# Mutating a minibinder against gas vesicle protein W

The target is gas vesicle protein W from Cyanophyceae.

Target sequence: MPVLPEPSEQSAGSPLYTYAFLPMPDAPLWHFIQQTQGIRGPLQVFSPTGGRIAAAVEPMPDPASLQASDEVLLRSALRHDQVICRLFAQMPLLPLRFGTCFLSAEKLGSHLLAQQAEYEQALAAIGGRAEYCLKGKLSPQPPPDPQPAPSGTAYLLARKQAYLQQRQAQERQEQELAALQQLWPSTWPVQRGDPQPGEVLRLYFLLTPAEREMAAQLAQTWVAAHPHWQLDWSESLPPYHFVGALRDPSRCTQ

Starting binder: MEDIKKMTREQKEEFLEEVKEEMERIKSNMIDNNFDSPKQREEQLDIFFELKEIKAELEEALK

Computed backbone of the complex, before any changes:
Amino acid sequence: MPVLPEPSEQSAGSPLYTYAFLPMPDAPLWHFIQQTQGIRGPLQVFSPTGGRIAAAVEPMPDPASLQASDEVLLRSALRHDQVICRLFAQMPLLPLRFGTCFLSAEKLGSHLLAQQAEYEQALAAIGGRAEYCLKGKLSPQPPPDPQPAPSGTAYLLARKQAYLQQRQAQERQEQELAALQQLWPSTWPVQRGDPQPGEVLRLYFLLTPAEREMAAQLAQTWVAAHPHWQLDWSESLPPYHFVGALRDPSRCTQ
Amino acid sequence: MEDIKKMTREQKEEFLEEVKEEMERIKSNMIDNNFDSPKQREEQLDIFFELKEIKAELEEALK
């Protein structure tokens, strides 16, 4: 094992910027992590004595400086994601949000030991899977043109008919949205995200490659039956949206 | 710069608000890792800094 100073000795009083939690790496993966360049320097592997979960970290004495400007902030967030993507290509991991810092190695070690069983379950669930995002959009519908103004009663009936047509279209859209959210096998981990501009639906999936292929076929069949829908998939991503499920802050809502 | 100078004041003000909104959207997505690919993330960062330059030009032109 390469000799790293004990975290408590080397990082006494120094915060640890933390990229990910992972199963204890073997020697080749340990070296791979150490060769990875982080935001300001090379990564280190941290593990508490007796622990089965390790963390990929970078000592960062002044983490508040990550917010010194938009340029520093955004380039650091890009680097954080590049590190996560590089590591995830080689190992299962629980990616952490950009900016996650533990005040000391002691605090990180206590956290990992306290959460060990939950993180082991999360890592087992991620093995062989990646995150995928599905975005749903609707083709723009031109507004109905008002008919030339017929006199009297015919004008009022045309207005009423246009209103009813618009309401029926809205009801169909709501029904289709609900059906699309239920399209997927119930055993698949699926989370709804907030739509971006131009989207009406955003879903996150944690899937194997075989399940991803099945999802593509289901989506193609859906679009064939609903040609005003456009469905677009992300590439394979680190499981950012499936870490919080095990540490769900809504333990309050269980 | 010359394209911005050809705009009316009202057009510049509207465009400035659009630039600001897009910059905030990119920043939020960058922090929350809301991208479809590593390539898209890099492209959006480049767009953010291009928008920052456009914002500065608009603010100068509106003085």
């Amino acid at each position: 094992m390469p000799v790293l100073p004990e975290p408590s000795e080397q990082s006494a009083g120094s915060p640890l910027y933390t990229y990910a939690f992972l199963p204890m790496p073997d020697a080749p993966l340990w070296h791979f992590i150490q060769q990875t360049q982080g935001i300001r320097g090379p990564l280190q592997v941290f593990s508490p004595t007796g622990g089965r979960i390790a963390a990929a970290v970078e000592p960062m004495p002044d983490p508040a400086s990550l917010q010194a400007s938009d340029e520093v902030l955004l380039r650091s967030a890009l680097r954080h994601d590049q590190v996560i993507c590089r590591l995830f290509a080689q190992m299962p991991l629980l990616p952490l949000r950009f900016g996650t810092c533990f005040l000391s190695a002691e605090k990180l070690g206590s956290h990992l030991l306290a959460q060990q069983a939950e993180y082991e379950q999360a890592l087992a669930a991620i093995g062989g899977r990646a995150e995928y995002c599905l975005k749903g959009k609707l083709s723009p519908q031109p507004p109905p043109d008002p008919q030339p103004a017929p006199s009297g009663t015919a004008y009022l009936l045309a207005r009423k008919q246009a209103y009813l047509q618009q309401r029926q279209a809205q009801e169909r859209q709501e029904q289709e949205l609900a059906a699309l959210q239920q399209l997927w096998p119930s055993t698949w981990p699926v989370q709804r995200g907030d739509p971006q501009p131009g989207e009406v639906l955003r879903l996150y999936f944690l899937l194997t490659p075989a399940e991803r292929e099945m999802a593509a076929q289901l989506a193609q069949t859906w679009v064939a039956a609903h040609p005003h829908w456009q469905l677009d998939w992300s590439e394979s991503l680190p499981p950012y949206h499936f870490v919080g499920a095990l540490r769900d802050p809504s333990r309050c809502t269980q | 710069m010359e394209d911005i100078k050809k705009m009316t004041r009202e057009q510049k003000e509207e465009f400035l608000e659009e630039v600001k909104e897009e910059m905030e959207r990119i920043k939020s997505n960058m922090i929350d890792n809301n991208f479809d690919s590593p390539k898209q993330r890099e492209e959006q960062l480049d767009i953010f800094f291009e928008l920052k330059e456009i914002k500065a030009e608009l603010e100068e032109a509106l003085k």

All structures and binding effects here come from computer modelling, with nothing measured in the lab.

## Candidate 1: R25N/M30W/D36E/S37T

The R25N/M30W/D36E/S37T mutant should bind far less avidly than the parent sequence, which for now is the starting binder. In the binder's first helix, N25 gives up arginine's hydrogen bond to target Q196 and its contact with P197, while W30 spreads from target L74 onto A77 and L78.

In the binder's loop, T37 still touches target E235. E36 keeps the salt bridge to target K135 but loses the backbone hydrogen bond with E235, perhaps because its longer side chain displaces the loop. No single mutation can be blamed.

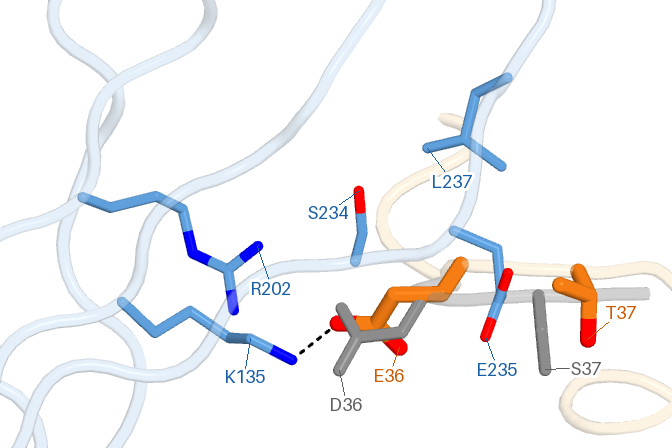
D36E and S37T near target K135, S234 and E235, with old side chains gray, new ones orange and target residues blue. In every panel, a dashed line is a polar contact in that particular model; the text counts only contacts that most of the models share.

## Candidate 2: M30I/D32Q/R41L/F49S

A quick pass on M30I/D32Q/R41L/F49S predicts much weaker binding. I30 still meets target L74, but neutral Q32 loses the salt bridge to target R97. In the binder's second helix, L41 stays against target L78 and D81 without arginine's salt bridge or its hydrogen bond to the A77 backbone, and little S49 no longer reaches target E71. Binder D36 also loses its backbone bond to target E235, so there are several possible causes.

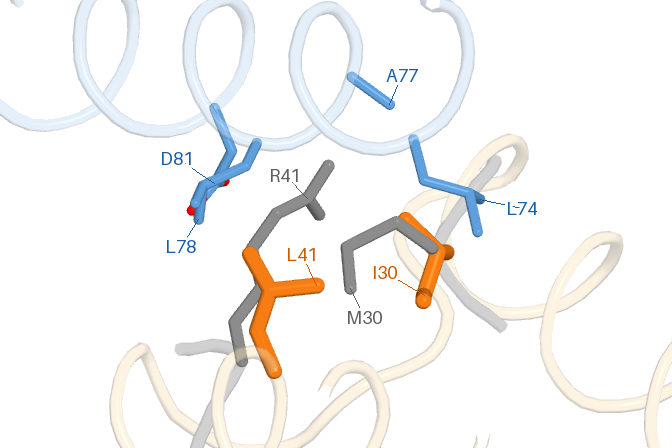
R41L and M30I beside target L74, A77, L78 and D81.

## Candidate 3: K6F/M30F/N33G/F49L

When it comes to K6F/M30F/N33G/F49L, predicted binding gets worse. Binder position 6 is off the interface either way, L49 keeps the contact with target E71, and F30 covers more of the target helix, reaching A77 and L78. Binder K52 even gains a salt bridge to target E71. The visible loss is G33, which all but lets go of target Y240. Glycine may also loosen the loop, though neither effect is isolated.

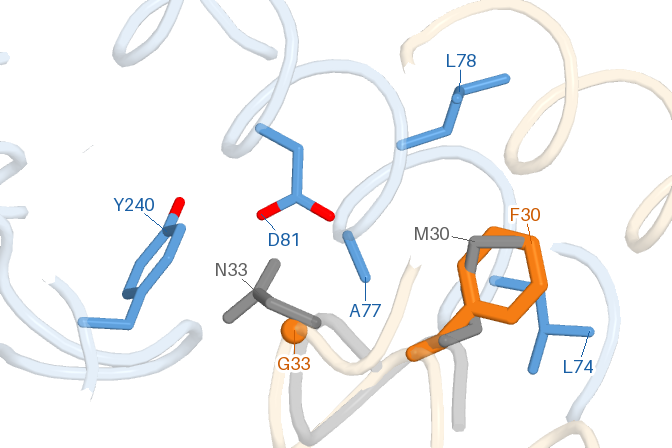
M30F and N33G with target L74, A77, L78 and Y240.

## Candidate 4: F35H/I47R/F48Y/K52E

Modelling F35H/I47R/F48Y/K52E against the target places it above the parent sequence. In the binder's loop, F35 only grazes target L237, whereas H35 rests against target D81 and hydrogen bonds to it. Y48 keeps phenylalanine's contacts with target D70 and L74, and its hydroxyl adds a hydrogen bond to D70. Binder positions 47 and 52 make no lasting contact before or after.

Pairing target acids with hydrogen bond donors while keeping a ring for packing is a plausible explanation, but the credit belongs to the set. All four mutations carry forward into the new parent sequence.

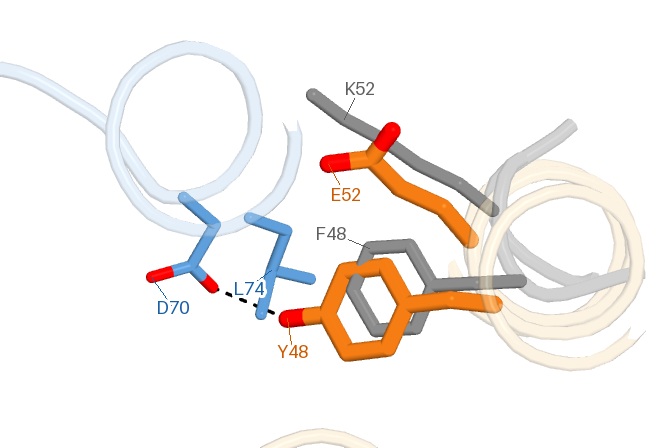
F48Y and K52E near target D70 and L74.

## Candidate 5: N34V

Modelling suggests that with N34V the binder retains about the same affinity. N34, in the loop, hydrogen bonds to target Y204 and H241. Valine's side chain cannot do that and merely brushes target Q196, R202 and Y204. Those bonds may be worth little more than the bonds to water they replace. The parent sequence keeps N34.

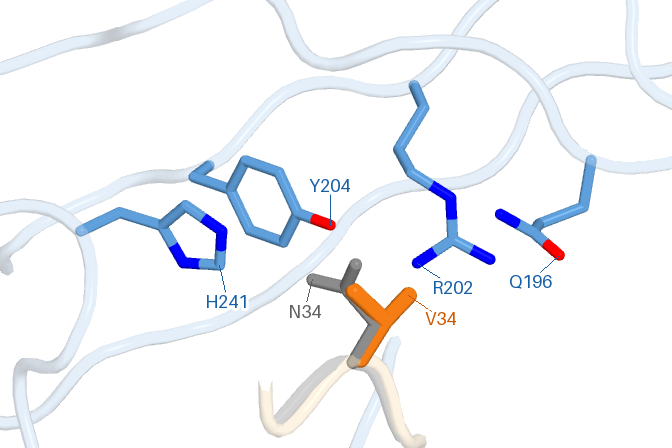
N34V among target Q196, R202, Y204 and H241.

## Candidate 6: N33V/E42S/Y48R/F49W

The N33V/E42S/Y48R/F49W mutant should bind less avidly than the parent sequence. V33 touches target H241 as well as Y240, and S42 still meets target L78. R48 swaps tyrosine's hydrogen bond to target D70 for a salt bridge, while W49 moves from target E71 to R75.

None of that looks harmful, but nearby, binder I31 slips from target F98 to L73 and binder D36 loses its backbone bond to target E235. A disturbed loop could outweigh the new salt bridge.

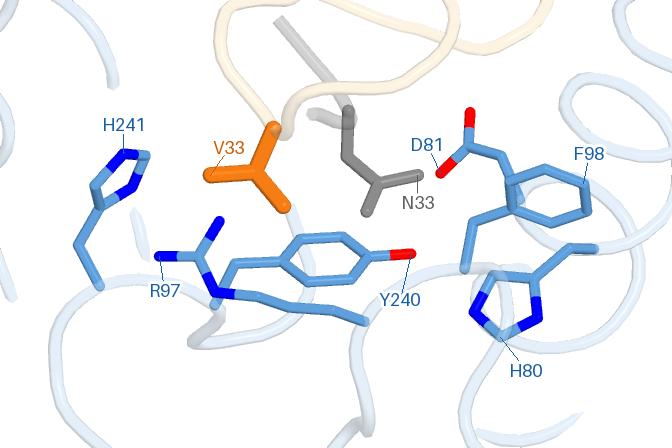
N33V near target R97, F98, Y240 and H241.

## Candidate 7: E42V

On a quick pass, E42V looks binding-neutral in the model. Glutamate and valine both lean on target L78 from the binder's second helix, so this contact apparently needs only some side-chain carbon, with or without a charge. The mutation is not kept.

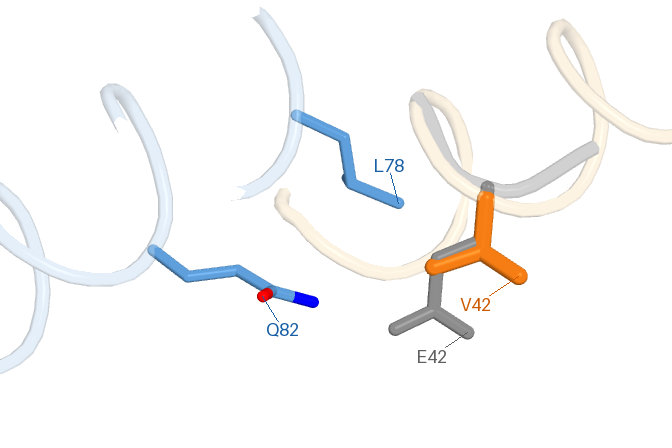
E42V beside target L78 and Q82.

## Candidate 8: K27N/M30W/H35G/Y48S

With K27N/M30W/H35G/Y48S, predicted binding gets much worse. N27 and S48 both lose hold of target D70 and L74, removing a salt bridge and a hydrogen bond to D70. G35 gives up histidine's bond to target D81, and bulky W30 touches the same target leucines as methionine, L74 and L78.

The binder also shifts position, and its N29 and N34 lose their hydrogen bonds to the target. Stripping several anchors at once probably explains the move.

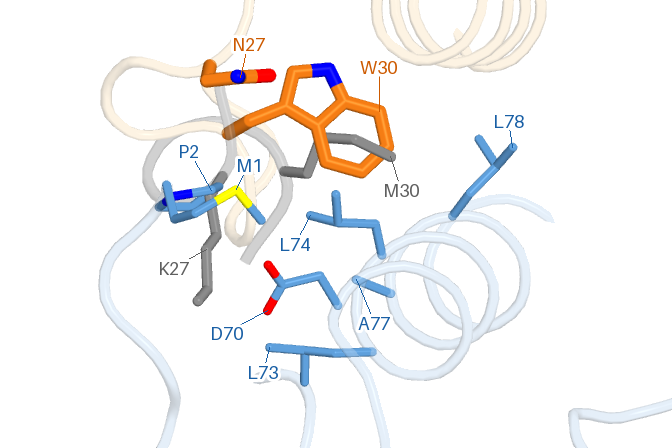
M30W and K27N near target D70, L73, L74 and L78.

## Candidate 9: R25K/I31L/E42T/L45S

Modelling puts R25K/I31L/E42T/L45S far below the parent sequence. K25 leaves target P197, and T42 only skims target L78. L31, late in the first helix, keeps target F98 and adds L73. In the second helix, S45 abandons leucine's contacts with target L74 and R75. A small polar residue suits that greasy spot poorly, making L45S a reasonable suspect, but the D36 backbone bond to target E235 disappears too.

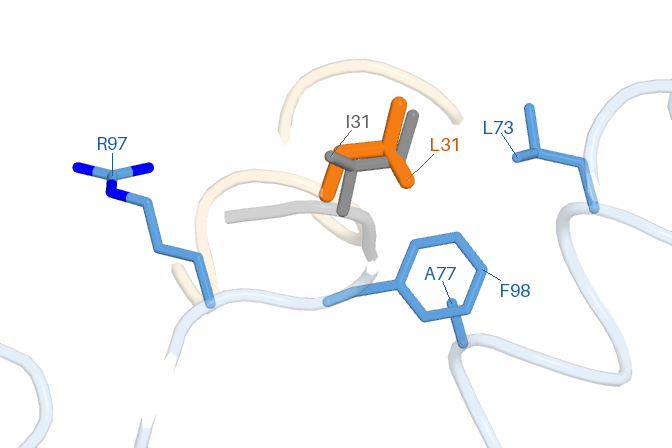
I31L near target L73, A77 and F98.

## Candidate 10: I31L/D36K/R41F/L45Q

The model suggests that with I31L/D36K/R41F/L45Q the binder loses a great deal of affinity. It finds no reliable bound arrangement, so new contacts cannot be read.

In the parent sequence, I31 touches target F98, D36 pairs with target K135, R41 pairs with target D81, and L45 lies against target L74 and R75. Lysine at 36 would face another positive charge, and glutamine at 45 would put an amide beside a leucine. Both are plausible problems, neither tested alone.

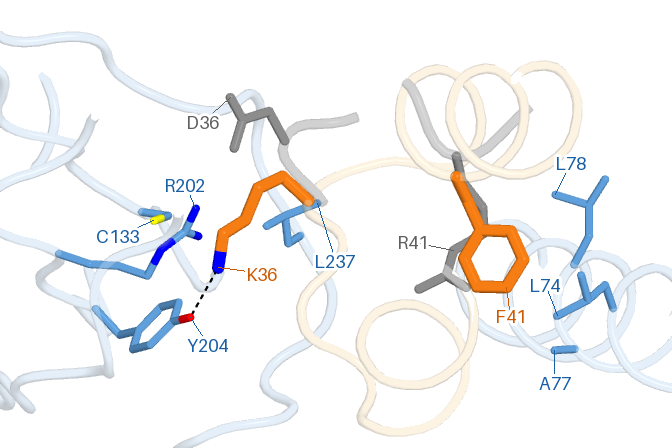
D36K and R41F with target L74, L78, R202 and L237.

## Candidate 11: R25Q

The R25Q mutant should bind about as well as the parent sequence. Arginine and glutamine both lie against target P197, which suggests that this contact depends on the stem of the side chain more than its charge. R25 stays.

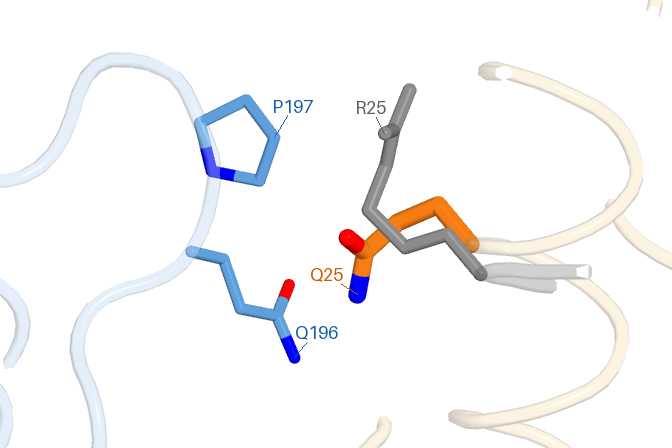
R25Q beside target Q196 and P197.

## Candidate 12: M30E

A quick pass on M30E predicts that it hurts binding. Methionine touches target L74 and L78, whereas glutamate keeps only L74, and neighbouring binder I31 loses target F98. The likely cost is placing a carboxylate against a hydrophobic patch, where it sheds water without finding a partner.

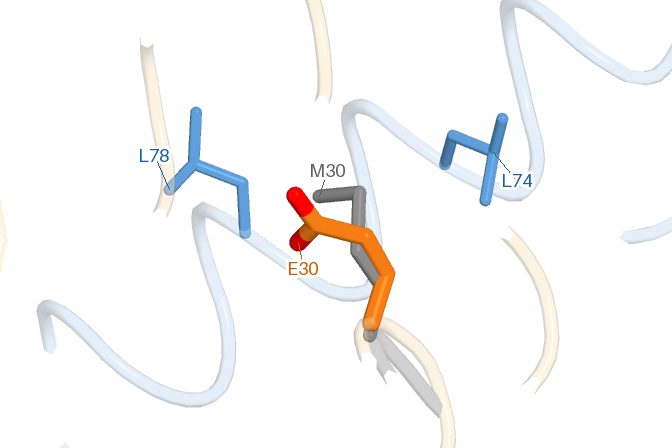
M30E against target L74 and L78.

## Candidate 13: M30I

As for M30I, predicted binding stays about where it was. Isoleucine also keeps only target L74, and binder I31 again leaves target F98, though this time it picks up L73 and binder L45 reaches target L78. Since M30E loses the same contacts and fares worse, hydrophobic character at 30 seems to matter more than exact reach. M30 is retained.

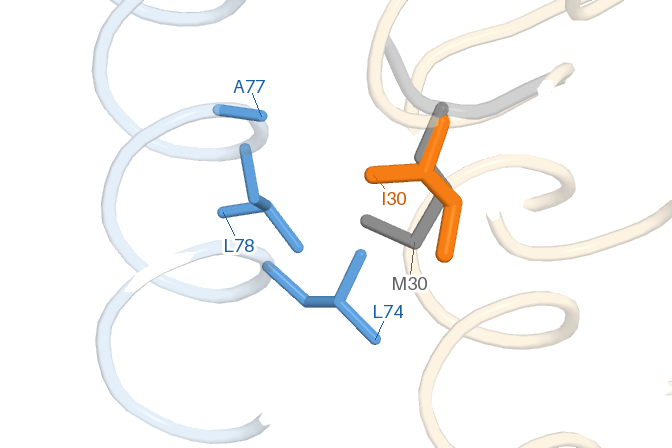
M30I beside target L74, A77 and L78.

## Candidate 14: R41M

Modelling R41M against the target ranks it above the parent sequence. Arginine touches target L78 and forms a salt bridge with D81. Methionine gives up that bridge and settles against target A77 and L78, while binder I31 gains target L73.

A flexible, nonpolar chain probably suits this patch better than a charged one, especially with binder H35 already bonding to target D81. Leucine and phenylalanine at 41 appear only alongside other mutations, so they cannot tell us whether any hydrophobe would do. R41M joins the parent sequence.

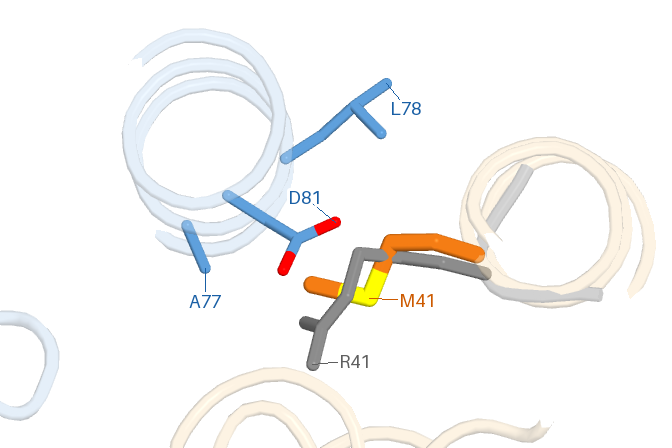
R41M near target A77, L78 and D81.

## Candidate 15: F49L

Modelling suggests that F49L leaves affinity essentially unchanged. Leucine touches target E71 just as phenylalanine does, so an aromatic ring seems unnecessary here. This also hints that the drop in candidate 3 comes from its other mutations, although the background differs. F49 stays.

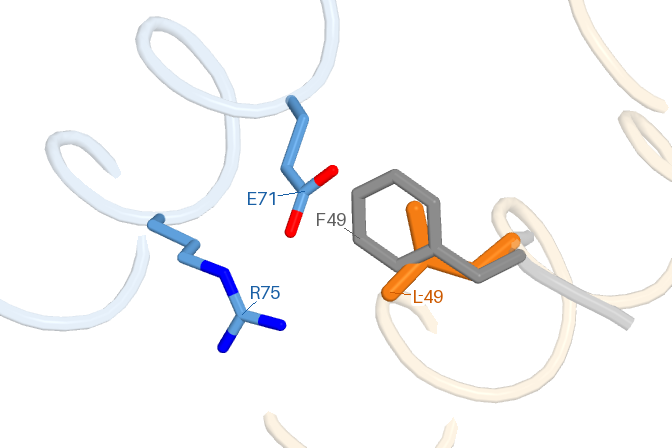
F49L beside target E71 and R75.

## Candidate 16: D32N

The D32N mutant should bind much as the parent sequence does. D32, at the end of the first helix, pairs with target R97 in the starting binder but has no lasting contact in the current parent. N32 makes a hydrogen bond to R97, yet brings no predicted gain, perhaps because water competes for it. It is not carried forward.

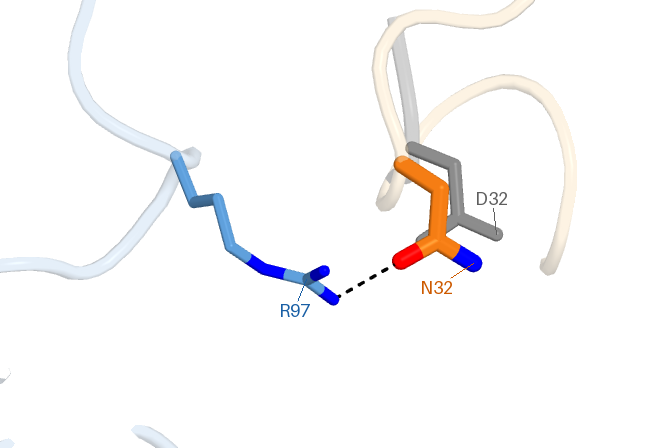
D32N next to target R97.

## Candidate 17: N33P/S37A/E42L/L45M

A quick pass on N33P/S37A/E42L/L45M points to much poorer predicted binding. The second helix looks fine, with L42 on target L78 and M45 spanning target L74, R75 and L78. The losses cluster in the loop, where P33 hardly reaches target Y240, A37 leaves target E235, and D36 loses both target S234 and its backbone bond to E235. Proline restricts the backbone and could reshape the loop, although S37A may contribute as well.

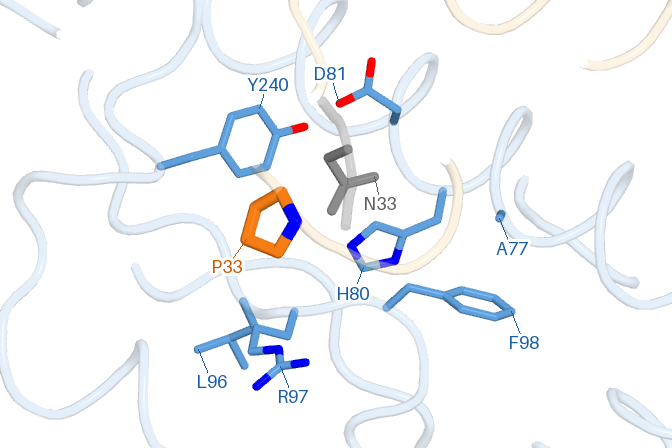
N33P near target R97, F98 and Y240.

## Candidate 18: K27E/D36E/Y48K/F49W

When it comes to K27E/D36E/Y48K/F49W, modelled binding gets far worse. E27 turns a salt bridge with target D70 into a meeting of like charges. K48 makes its own bridge to D70 and still touches target L74, while W49 reaches target R75 as well as E71. E36 keeps the bridge to target K135 but again loses the backbone bond to E235, and binder S37 leaves E235 too. Repulsion and a displaced loop are both credible causes.

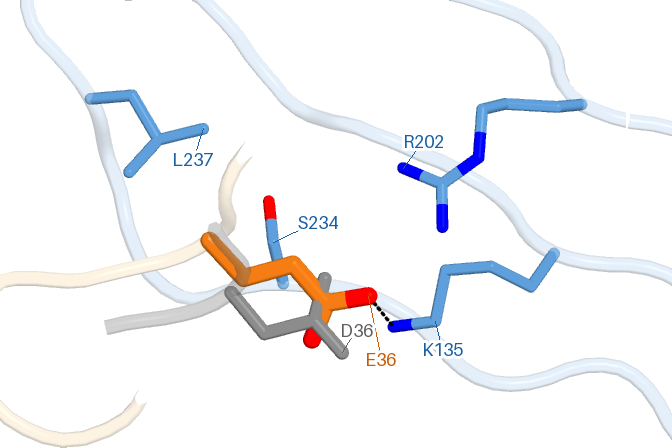
D36E near target K135, R202, S234 and L237.

## The resulting design and what the target wants

The best design overall is candidate 14, which carries F35H/R41M/I47R/F48Y/K52E. It is predicted to bind better than the starting binder, with a confidently modelled interface.

Final binder: MEDIKKMTREQKEEFLEEVKEEMERIKSNMIDNNHDSPKQMEEQLDRYFELEEIKAELEEALK

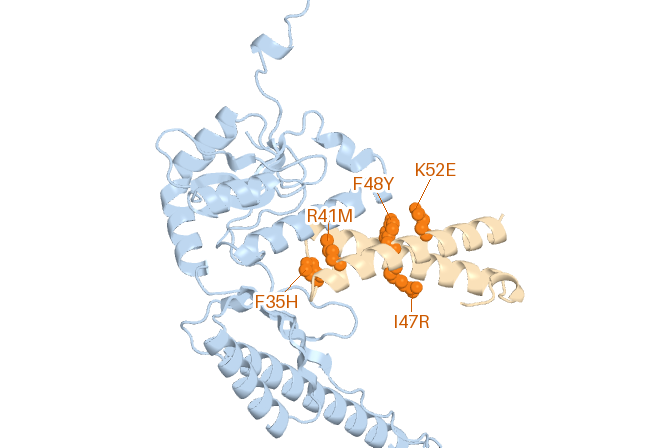
The whole final complex, with the target pale blue, the binder pale orange and side chains that differ from the start as orange spheres.

The predictions favor nonpolar side chains against the target's hydrophobic patch of L73, L74, A77, L78 and F98. That means methionine or isoleucine at binder position 30, I31, M41 and L45. Single mutations give the firmest evidence: methionine beats arginine at 41, and glutamate is a liability at 30.

Around that patch, the models favor donors for the target's acids, with binder K27 and Y48 at D70 and binder H35 at D81. An acid at 27 looks best avoided. Binder E52 also ends up close to target D70, so its inheritance from candidate 4 does not show that it helps.

In the loop, the predictions favor keeping N33 against target Y240, and D36 and S37 at target K135, S234 and E235. Every candidate that loses the D36 backbone bond to E235 is predicted to bind worse, though all carry several mutations. On that evidence, be wary of glycine or proline at 33, a longer or positive residue at 36, and small polar replacements at 45 and 48.

Binder positions 25, 32, 34, 42 and 49 each tolerate the one substitution tried alone. An extra hydrogen bond or salt bridge does not by itself earn a better prediction; the models seem to reward a well-covered hydrophobic patch and a loop that stays seated.